Antibody changes against a Microbacteriaceae nucleotidyltransferase

The target is a nucleotidyltransferase from Microbacteriaceae, possibly a single domain of it: MMLHDRVAVWLDERGVPRRLVYAGERYRVSDAPTVLPATPINEWTMHPTAGLGGGWRFQATTITGDCRVFDVRLDSARNEWVLVGTYE

The starting antibody Fv, numbered sequentially along each chain: VH: EVQLVQSGAEVKKPGDSLKISCKGSGYNFTSFWIGWVRQKPGKGLEWMGIIDPSDSETRYSPSSLGQVSISVDKSISTAYLQWSSLKASDTAMYYCARAVVTEDDDEKAITFVYWGQGTLVTVSS VL: QSVLTQPPSVSAAPGQKVTISCSGSNSNIGAAYVSWYQQLPETAPKLLIYENDQRLSGIPDRFSGSKSGTSATLGITGLQTGDEADYYCGTADSSGRIAVFGTGTKVTVL

All structures and binding effects here come from computation rather than measurement.

The first mutant changes heavy-chain threonine 102 to aspartate and aspartate 104 to glutamate, and light-chain leucine 56 to tyrosine. Predicted binding comes out far weaker than for the starting design, which stays the template. In the template, Thr102 in CDR-H3 rests against target Arg28, Asp104 grazes target Arg18, and Leu56 in CDR-L2 brushes target Ile63 and Thr64. The mutant has no reliable pose, so the cause is unclear.

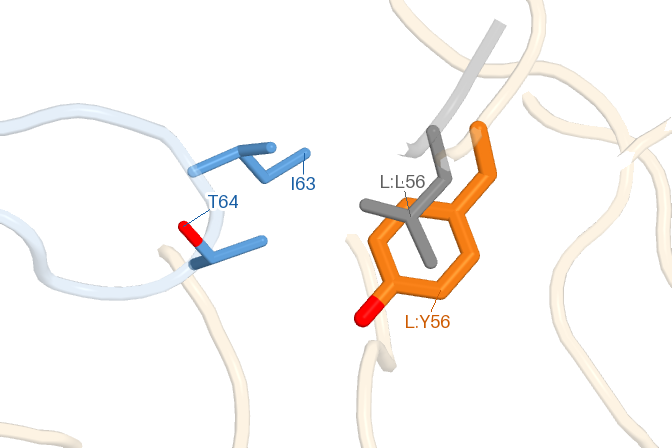
Light-chain leucine 56 to tyrosine near target Ile63 and Thr64, with the old side chain gray, the new one orange and target residues blue. Here and below, any dashes link polar atoms that lie close in one sampled model; the discussion ignores those that don't recur across predictions.

Next, heavy-chain valine 113 becomes isoleucine, light-chain tyrosine 50 becomes leucine and light-chain serine 57 becomes glutamate. This mutant's predicted binding falls far short of the template's. Val113 and the framework residue Tyr50 both pack against target Ile63, while Ser57 has no steady contact. Reshaping two partners of Ile63 at once may spoil the fit, but no dependable pose emerges to confirm it.

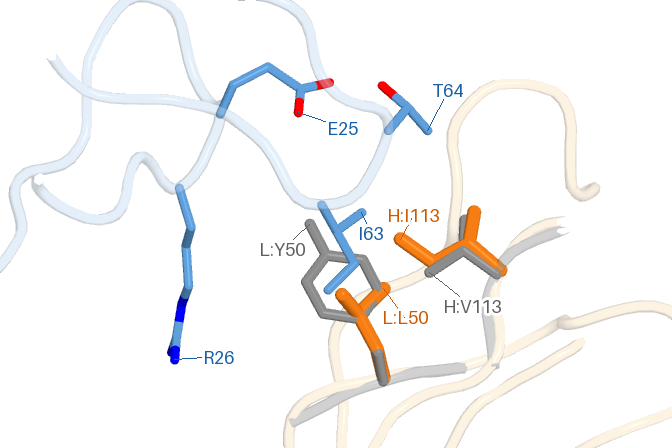
Heavy-chain valine 113 to isoleucine and light-chain tyrosine 50 to leucine, overlaid on the template's pose near target Arg26, Ile63 and Thr64.

Within heavy-chain CDR-H3, threonine 102 changes to aspartate, aspartate 105 to tyrosine and glutamate 107 to tryptophan. The mutant is modelled to engage the target more strongly and becomes the template. Asp102 replaces simple packing with salt bridges to target Arg19 and Arg28. Trp107 gives up the glutamate's bridges to target Arg18 and Arg19 but lies against both and against target Trp10. Tyr105 only skims target Glu13. Nearby, heavy-chain Asp104 gains a bridge to Arg19 while Asp106 loses one to Arg18. Arginine offers a flat face as well as a charge, which may explain why this mix of acids and rings suits it.

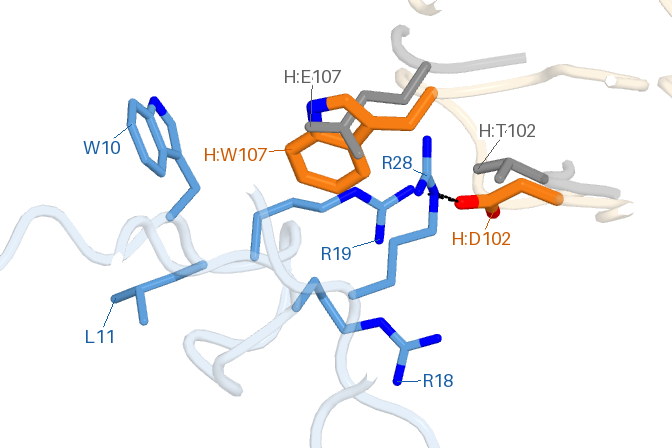
Heavy-chain glutamate 107 to tryptophan and threonine 102 to aspartate, with target Trp10, Arg18, Arg19 and Arg28.

The next changes are heavy-chain glutamate 57 to aspartate and aspartate 104 to methionine, with light-chain tyrosine 50 to isoleucine. The computed verdict is strongly destabilizing for binding. Methionine cannot keep Asp104's salt bridges to target Arg18 and Arg19, isoleucine removes a ring from beside target Ile63, and position 57 has no steady contact to lose. With the pose uncertain, none can be singled out.

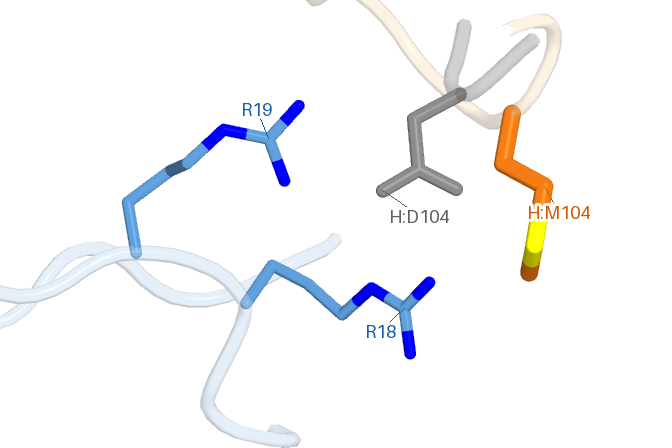
Heavy-chain aspartate 104 to methionine, overlaid on the template's pose beside target Arg18 and Arg19.

Heavy-chain aspartate 104 to methionine and light-chain tyrosine 50 to isoleucine now come with heavy-chain threonine 111 to valine. This binder is predicted to grip the target better, and it becomes the template. Met104 packs along target Arg18 and Arg19, while Val111 and Ile50 give target Ile63 purely hydrocarbon neighbours. Heavy-chain Tyr105 now lies against target Trp10 and hydrogen-bonds to the backbone of target Leu11, though heavy-chain Val113 loosens from Ile63. Valine resembles threonine without the hydroxyl, a plausible advantage beside an isoleucine. The shared changes fared very differently a mutant ago, so context matters.

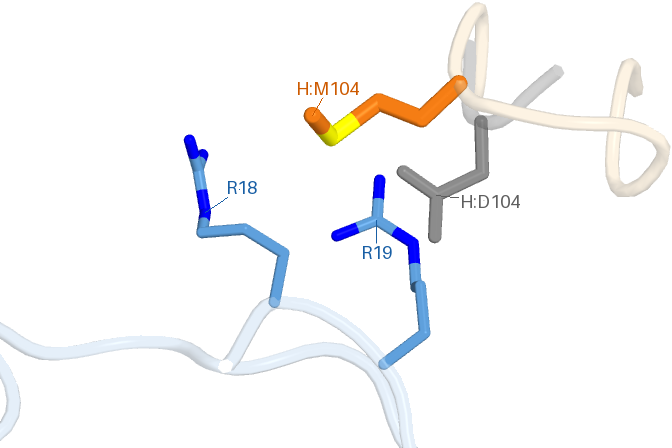
Heavy-chain aspartate 104 to methionine beside target Arg18 and Arg19, with the old binder overlaid on the new pose.

Following heavy-chain phenylalanine 32 to serine and tyrosine 105 to tryptophan, plus light-chain tyrosine 33 to aspartate, the binder is expected to bind less tightly. Ser32 in CDR-H1 loses a faint contact around target Gly65. Asp33 in CDR-L1 trades packing and a hydrogen bond for a salt bridge with target Arg26. Trp105 covers much the same surface as tyrosine but lacks its hydrogen bonds to the backbone of target Leu11 and Asp12, suggesting that ring size alone is not enough.

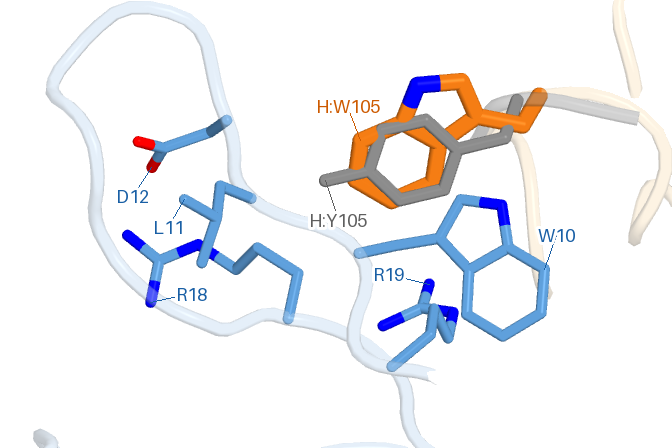
Heavy-chain tyrosine 105 to tryptophan among target Trp10, Leu11, Asp12, Arg18 and Arg19.

With heavy-chain phenylalanine 32 to leucine, tyrosine 105 to glutamate and aspartate 106 to glutamate, predicted binding comes out weaker than for the template. The longer Glu106 reaches target Trp10 with a hydrogen bond, but neither Leu32 nor Glu105 holds a steady contact. One new bond probably cannot repay the loss of the tyrosine's packing and backbone bonds.

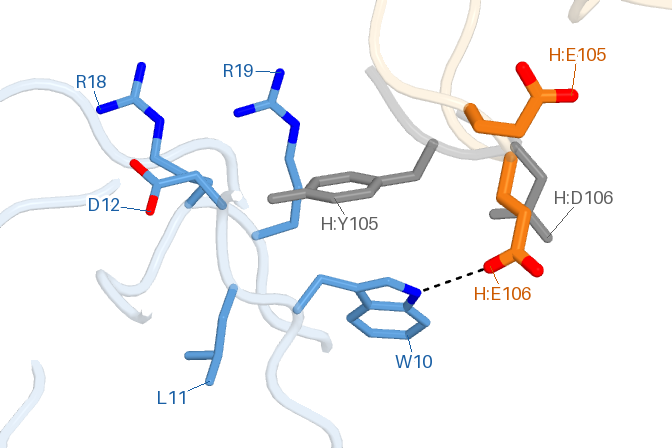
Heavy-chain tyrosine 105 to glutamate and aspartate 106 to glutamate near target Trp10, Leu11, Arg18 and Arg19.

Another mutant changes heavy-chain methionine 104 to glutamine, and light-chain isoleucine 50 to leucine and glutamate 51 to aspartate. It greatly underperforms the template in predicted binding and yields no trustworthy pose. The changes look mild, but glutamine adds polarity against target Arg18 and Arg19, leucine moves a branch beside target Ile63, and aspartate may be too short for Glu51's salt bridge to target Arg26.

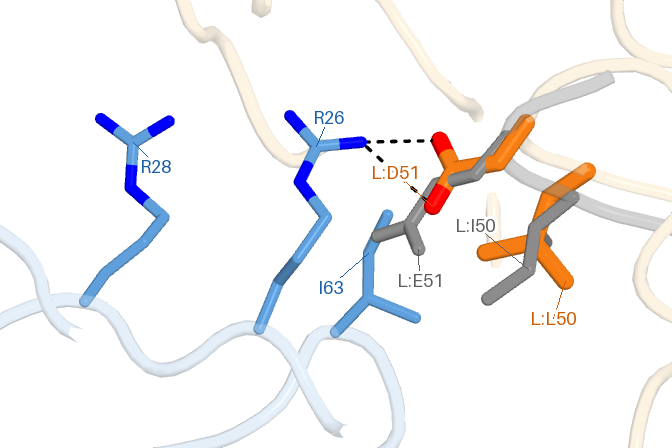
Light-chain glutamate 51 to aspartate and isoleucine 50 to leucine near target Arg26, Arg28 and Ile63.

Heavy-chain aspartate 102 then becomes proline, tyrosine 105 asparagine and tyrosine 114 isoleucine, while light-chain leucine 56 becomes tyrosine. The mutant is modelled to engage the target far less strongly. Tyr114 and Leu56 only brush target Thr64, so the likelier costs are the charge facing target Arg19 and Arg28 and the ring against target Trp10. Proline also constrains the loop's backbone. The pose is too uncertain to separate these effects.

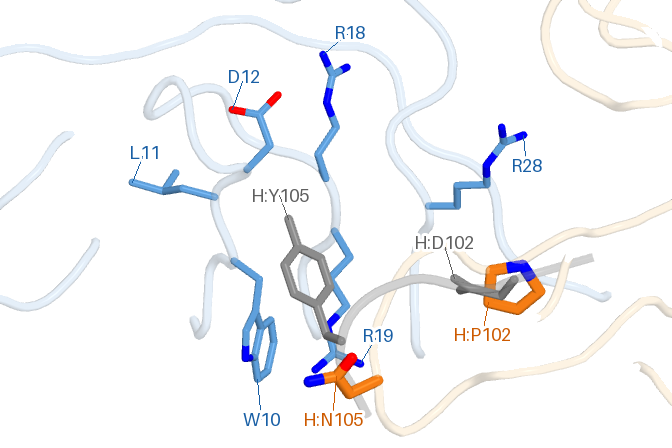
Heavy-chain tyrosine 105 to asparagine and aspartate 102 to proline near target Trp10, Arg18, Arg19 and Arg28.

The next mutant combines heavy-chain glutamate 57 to aspartate, alanine 109 to aspartate and tyrosine 114 to isoleucine with light-chain isoleucine 98 to tyrosine. It is computed to stabilize binding and becomes the template. Direct contacts explain little: Asp109 just grazes target Ile63, Ile114 drops a faint contact with target Thr64, and the other two make no steady contact. Elsewhere, heavy-chain Trp107 gains target Tyr27 and light-chain Glu51 gains Ile63, while heavy-chain Arg98 and Val113 loosen from Thr64. The benefit may be indirect, through how the loops settle.

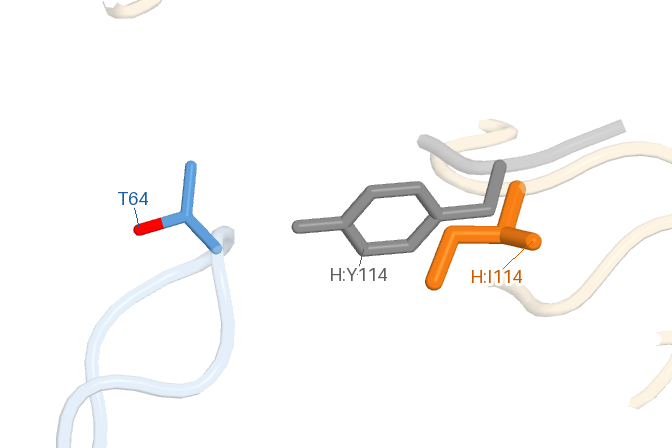
Heavy-chain tyrosine 114 to isoleucine near target Thr64.

With heavy-chain aspartate 106 to serine, aspartate 109 to asparagine and valine 113 to leucine, plus light-chain leucine 56 to methionine, the predicted grip is much worse. The original residues only skim target Trp10, Ile63 or Thr64, so lost contacts hardly explain why no clear pose forms. Removing two negative charges near an arginine-rich surface may contribute.

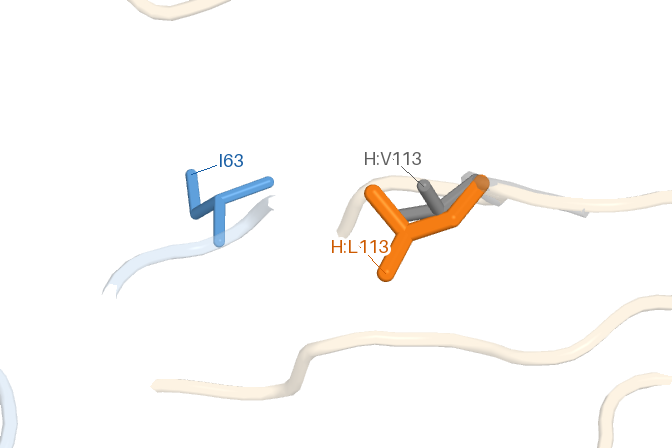
Heavy-chain valine 113 to leucine, overlaid on the template's pose near target Ile63.

Following heavy-chain aspartate 102 to isoleucine, tyrosine 105 to serine and valine 113 to isoleucine, with light-chain tyrosine 33 to glutamine, the binder is expected to bind far less tightly. Its pose is unreliable, but the changes remove the acid that pairs with target Arg19 and Arg28 and the rings that cover target Trp10 and Arg26, probably too much to lose together.

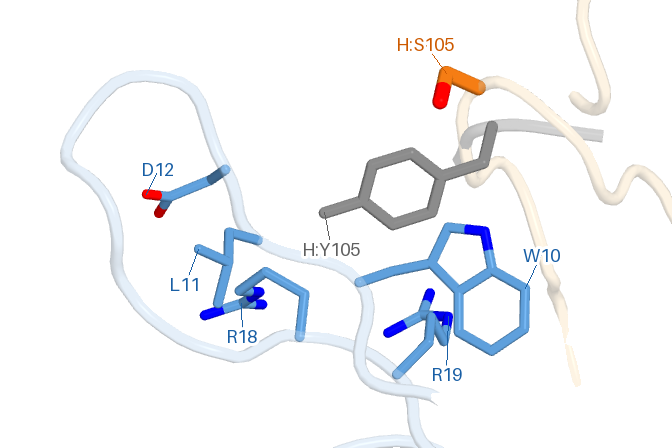
Heavy-chain tyrosine 105 to serine, overlaid on the template's pose near target Trp10, Leu11, Asp12, Arg18 and Arg19.

With heavy-chain arginine 98 to glutamate, methionine 104 to glutamine and tryptophan 107 to tyrosine, predicted binding comes out far weaker, without a settled pose. Arg98 is only marginally in contact, and Met104 lines target Arg18 and Arg19. Trp107, however, spans target Trp10, Arg19 to Val21 and Arg26 to Arg28, a patch that a single ring may be too small to fill.

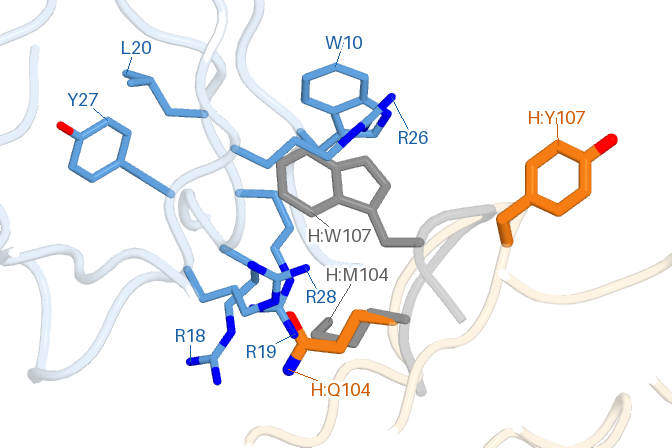
Heavy-chain tryptophan 107 to tyrosine and methionine 104 to glutamine, overlaid on the template's pose near target Trp10, Arg18, Arg19 and Arg28.

Heavy-chain methionine 104 and tyrosine 105 both return to aspartate, and tryptophan 107 becomes phenylalanine. Modelled binding falls well below the template's. The pose shifts, and Asp104 forms a salt bridge with target Arg18, but Asp105 has no steady partner. Phe107 reaches only target Trp10, Arg18 and Arg19, and light-chain Tyr33 lets go of target Arg26. Added salt bridges apparently do not replace broad aromatic packing.

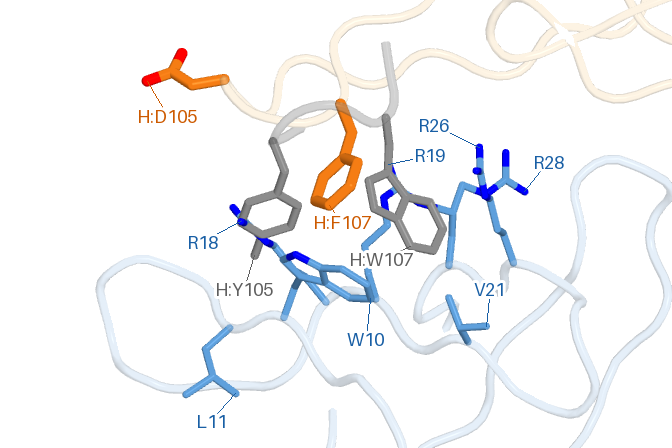
Heavy-chain tryptophan 107 to phenylalanine and tyrosine 105 to aspartate among target Trp10, Arg18, Arg19, Val21 and Arg26.

Heavy-chain arginine 98 to asparagine and aspartate 102 to serine, with light-chain glutamate 51 to tyrosine, give a mutant predicted to engage the target much less strongly. In the template, Asp102 and Glu51 both form salt bridges with target Arg28. Neutralizing both could explain the result, although there is no firm pose to inspect.

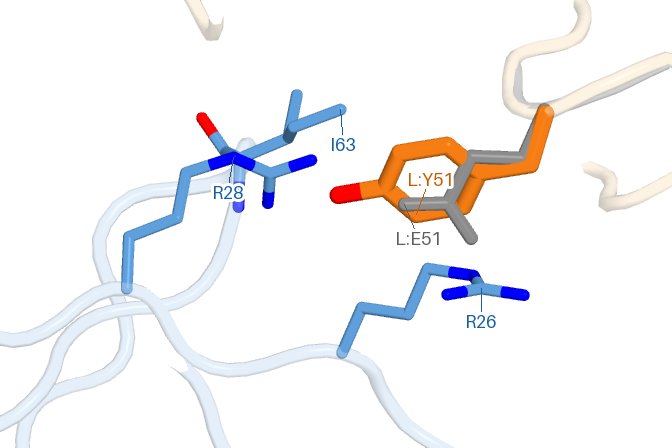
Light-chain glutamate 51 to tyrosine, overlaid on the template's pose near target Arg26, Arg28 and Ile63.

Another set changes heavy-chain aspartate 52 to asparagine, tyrosine 105 to aspartate and tryptophan 107 to tyrosine, plus light-chain glutamine 54 to glutamate. The computed effect on binding is strongly destabilizing, and the pose is unresolved. Asp52 and Gln54 have no steady contacts, so suspicion falls on removing one ring and shrinking the other around target Trp10 and Arg19.

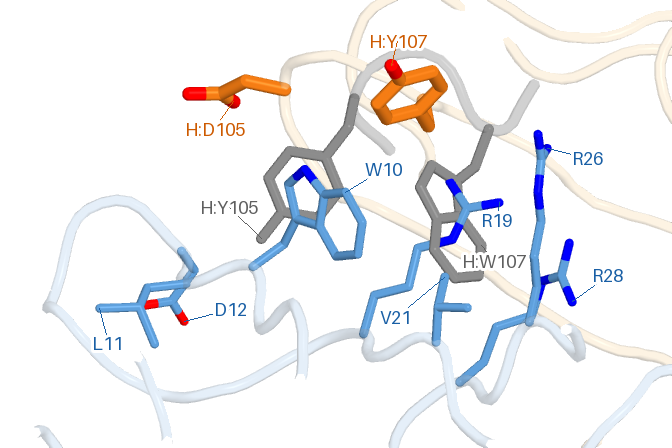
Heavy-chain tryptophan 107 to tyrosine and tyrosine 105 to aspartate near target Trp10, Leu11, Arg19 and Arg28.

With heavy-chain aspartate 102 to serine and valine 113 to isoleucine, plus light-chain glutamate 51 to tryptophan, the binder is predicted to grip far worse. Target Arg28 again loses both acidic partners, and tryptophan may crowd the space by target Arg26 and Ile63. No convincing pose is available to test either idea.

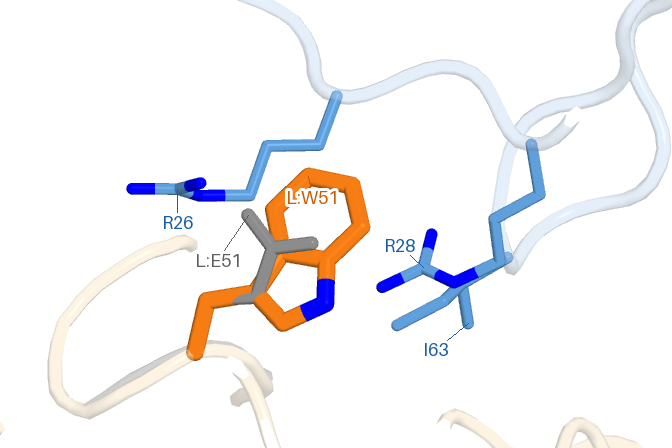
Light-chain glutamate 51 to tryptophan, overlaid on the template's pose near target Arg26, Arg28 and Ile63.

The best design is the remaining template, carrying heavy-chain Asp57, Asp102, Met104, Tyr105, Trp107, Asp109, Val111 and Ile114, and light-chain Ile50 and Tyr98. It is predicted to bind far better than the start, with a confidently modelled interface: VH: EVQLVQSGAEVKKPGDSLKISCKGSGYNFTSFWIGWVRQKPGKGLEWMGIIDPSDSDTRYSPSSLGQVSISVDKSISTAYLQWSSLKASDTAMYYCARAVVDEMYDWKDIVFVIWGQGTLVTVSS VL: QSVLTQPPSVSAAPGQKVTISCSGSNSNIGAAYVSWYQQLPETAPKLLIIENDQRLSGIPDRFSGSKSGTSATLGITGLQTGDEADYYCGTADSSGRYAVFGTGTKVTVL

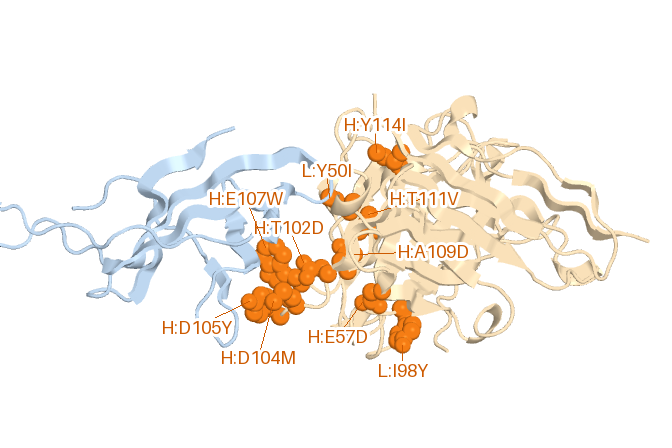
The final complex, with the target pale blue, the binder pale orange and side chains that differ from the start as orange spheres.

Against this target, the predictions favor a heavy-chain CDR-H3 that covers the arginine-rich strands with large side chains: tryptophan at 107 for breadth, tyrosine at 105 for packing on target Trp10 and bonding to the backbone of target Leu11 and Asp12, and methionine at 104 along target Arg18 and Arg19. They favor acids at heavy-chain 102 and light-chain 51 around target Arg28, and light-chain Tyr33 against target Arg26. Target Ile63 suits compact, branched hydrophobic partners, here heavy-chain Val100 and Val111 and light-chain Ile50.

The predictions disfavor shrinking the rings at heavy-chain 105 and 107, trading them for extra charge, neutralizing the partners of target Arg28, or enlarging heavy-chain Val113. Because every mutant carries several changes, these preferences are inferred from combinations rather than established one residue at a time.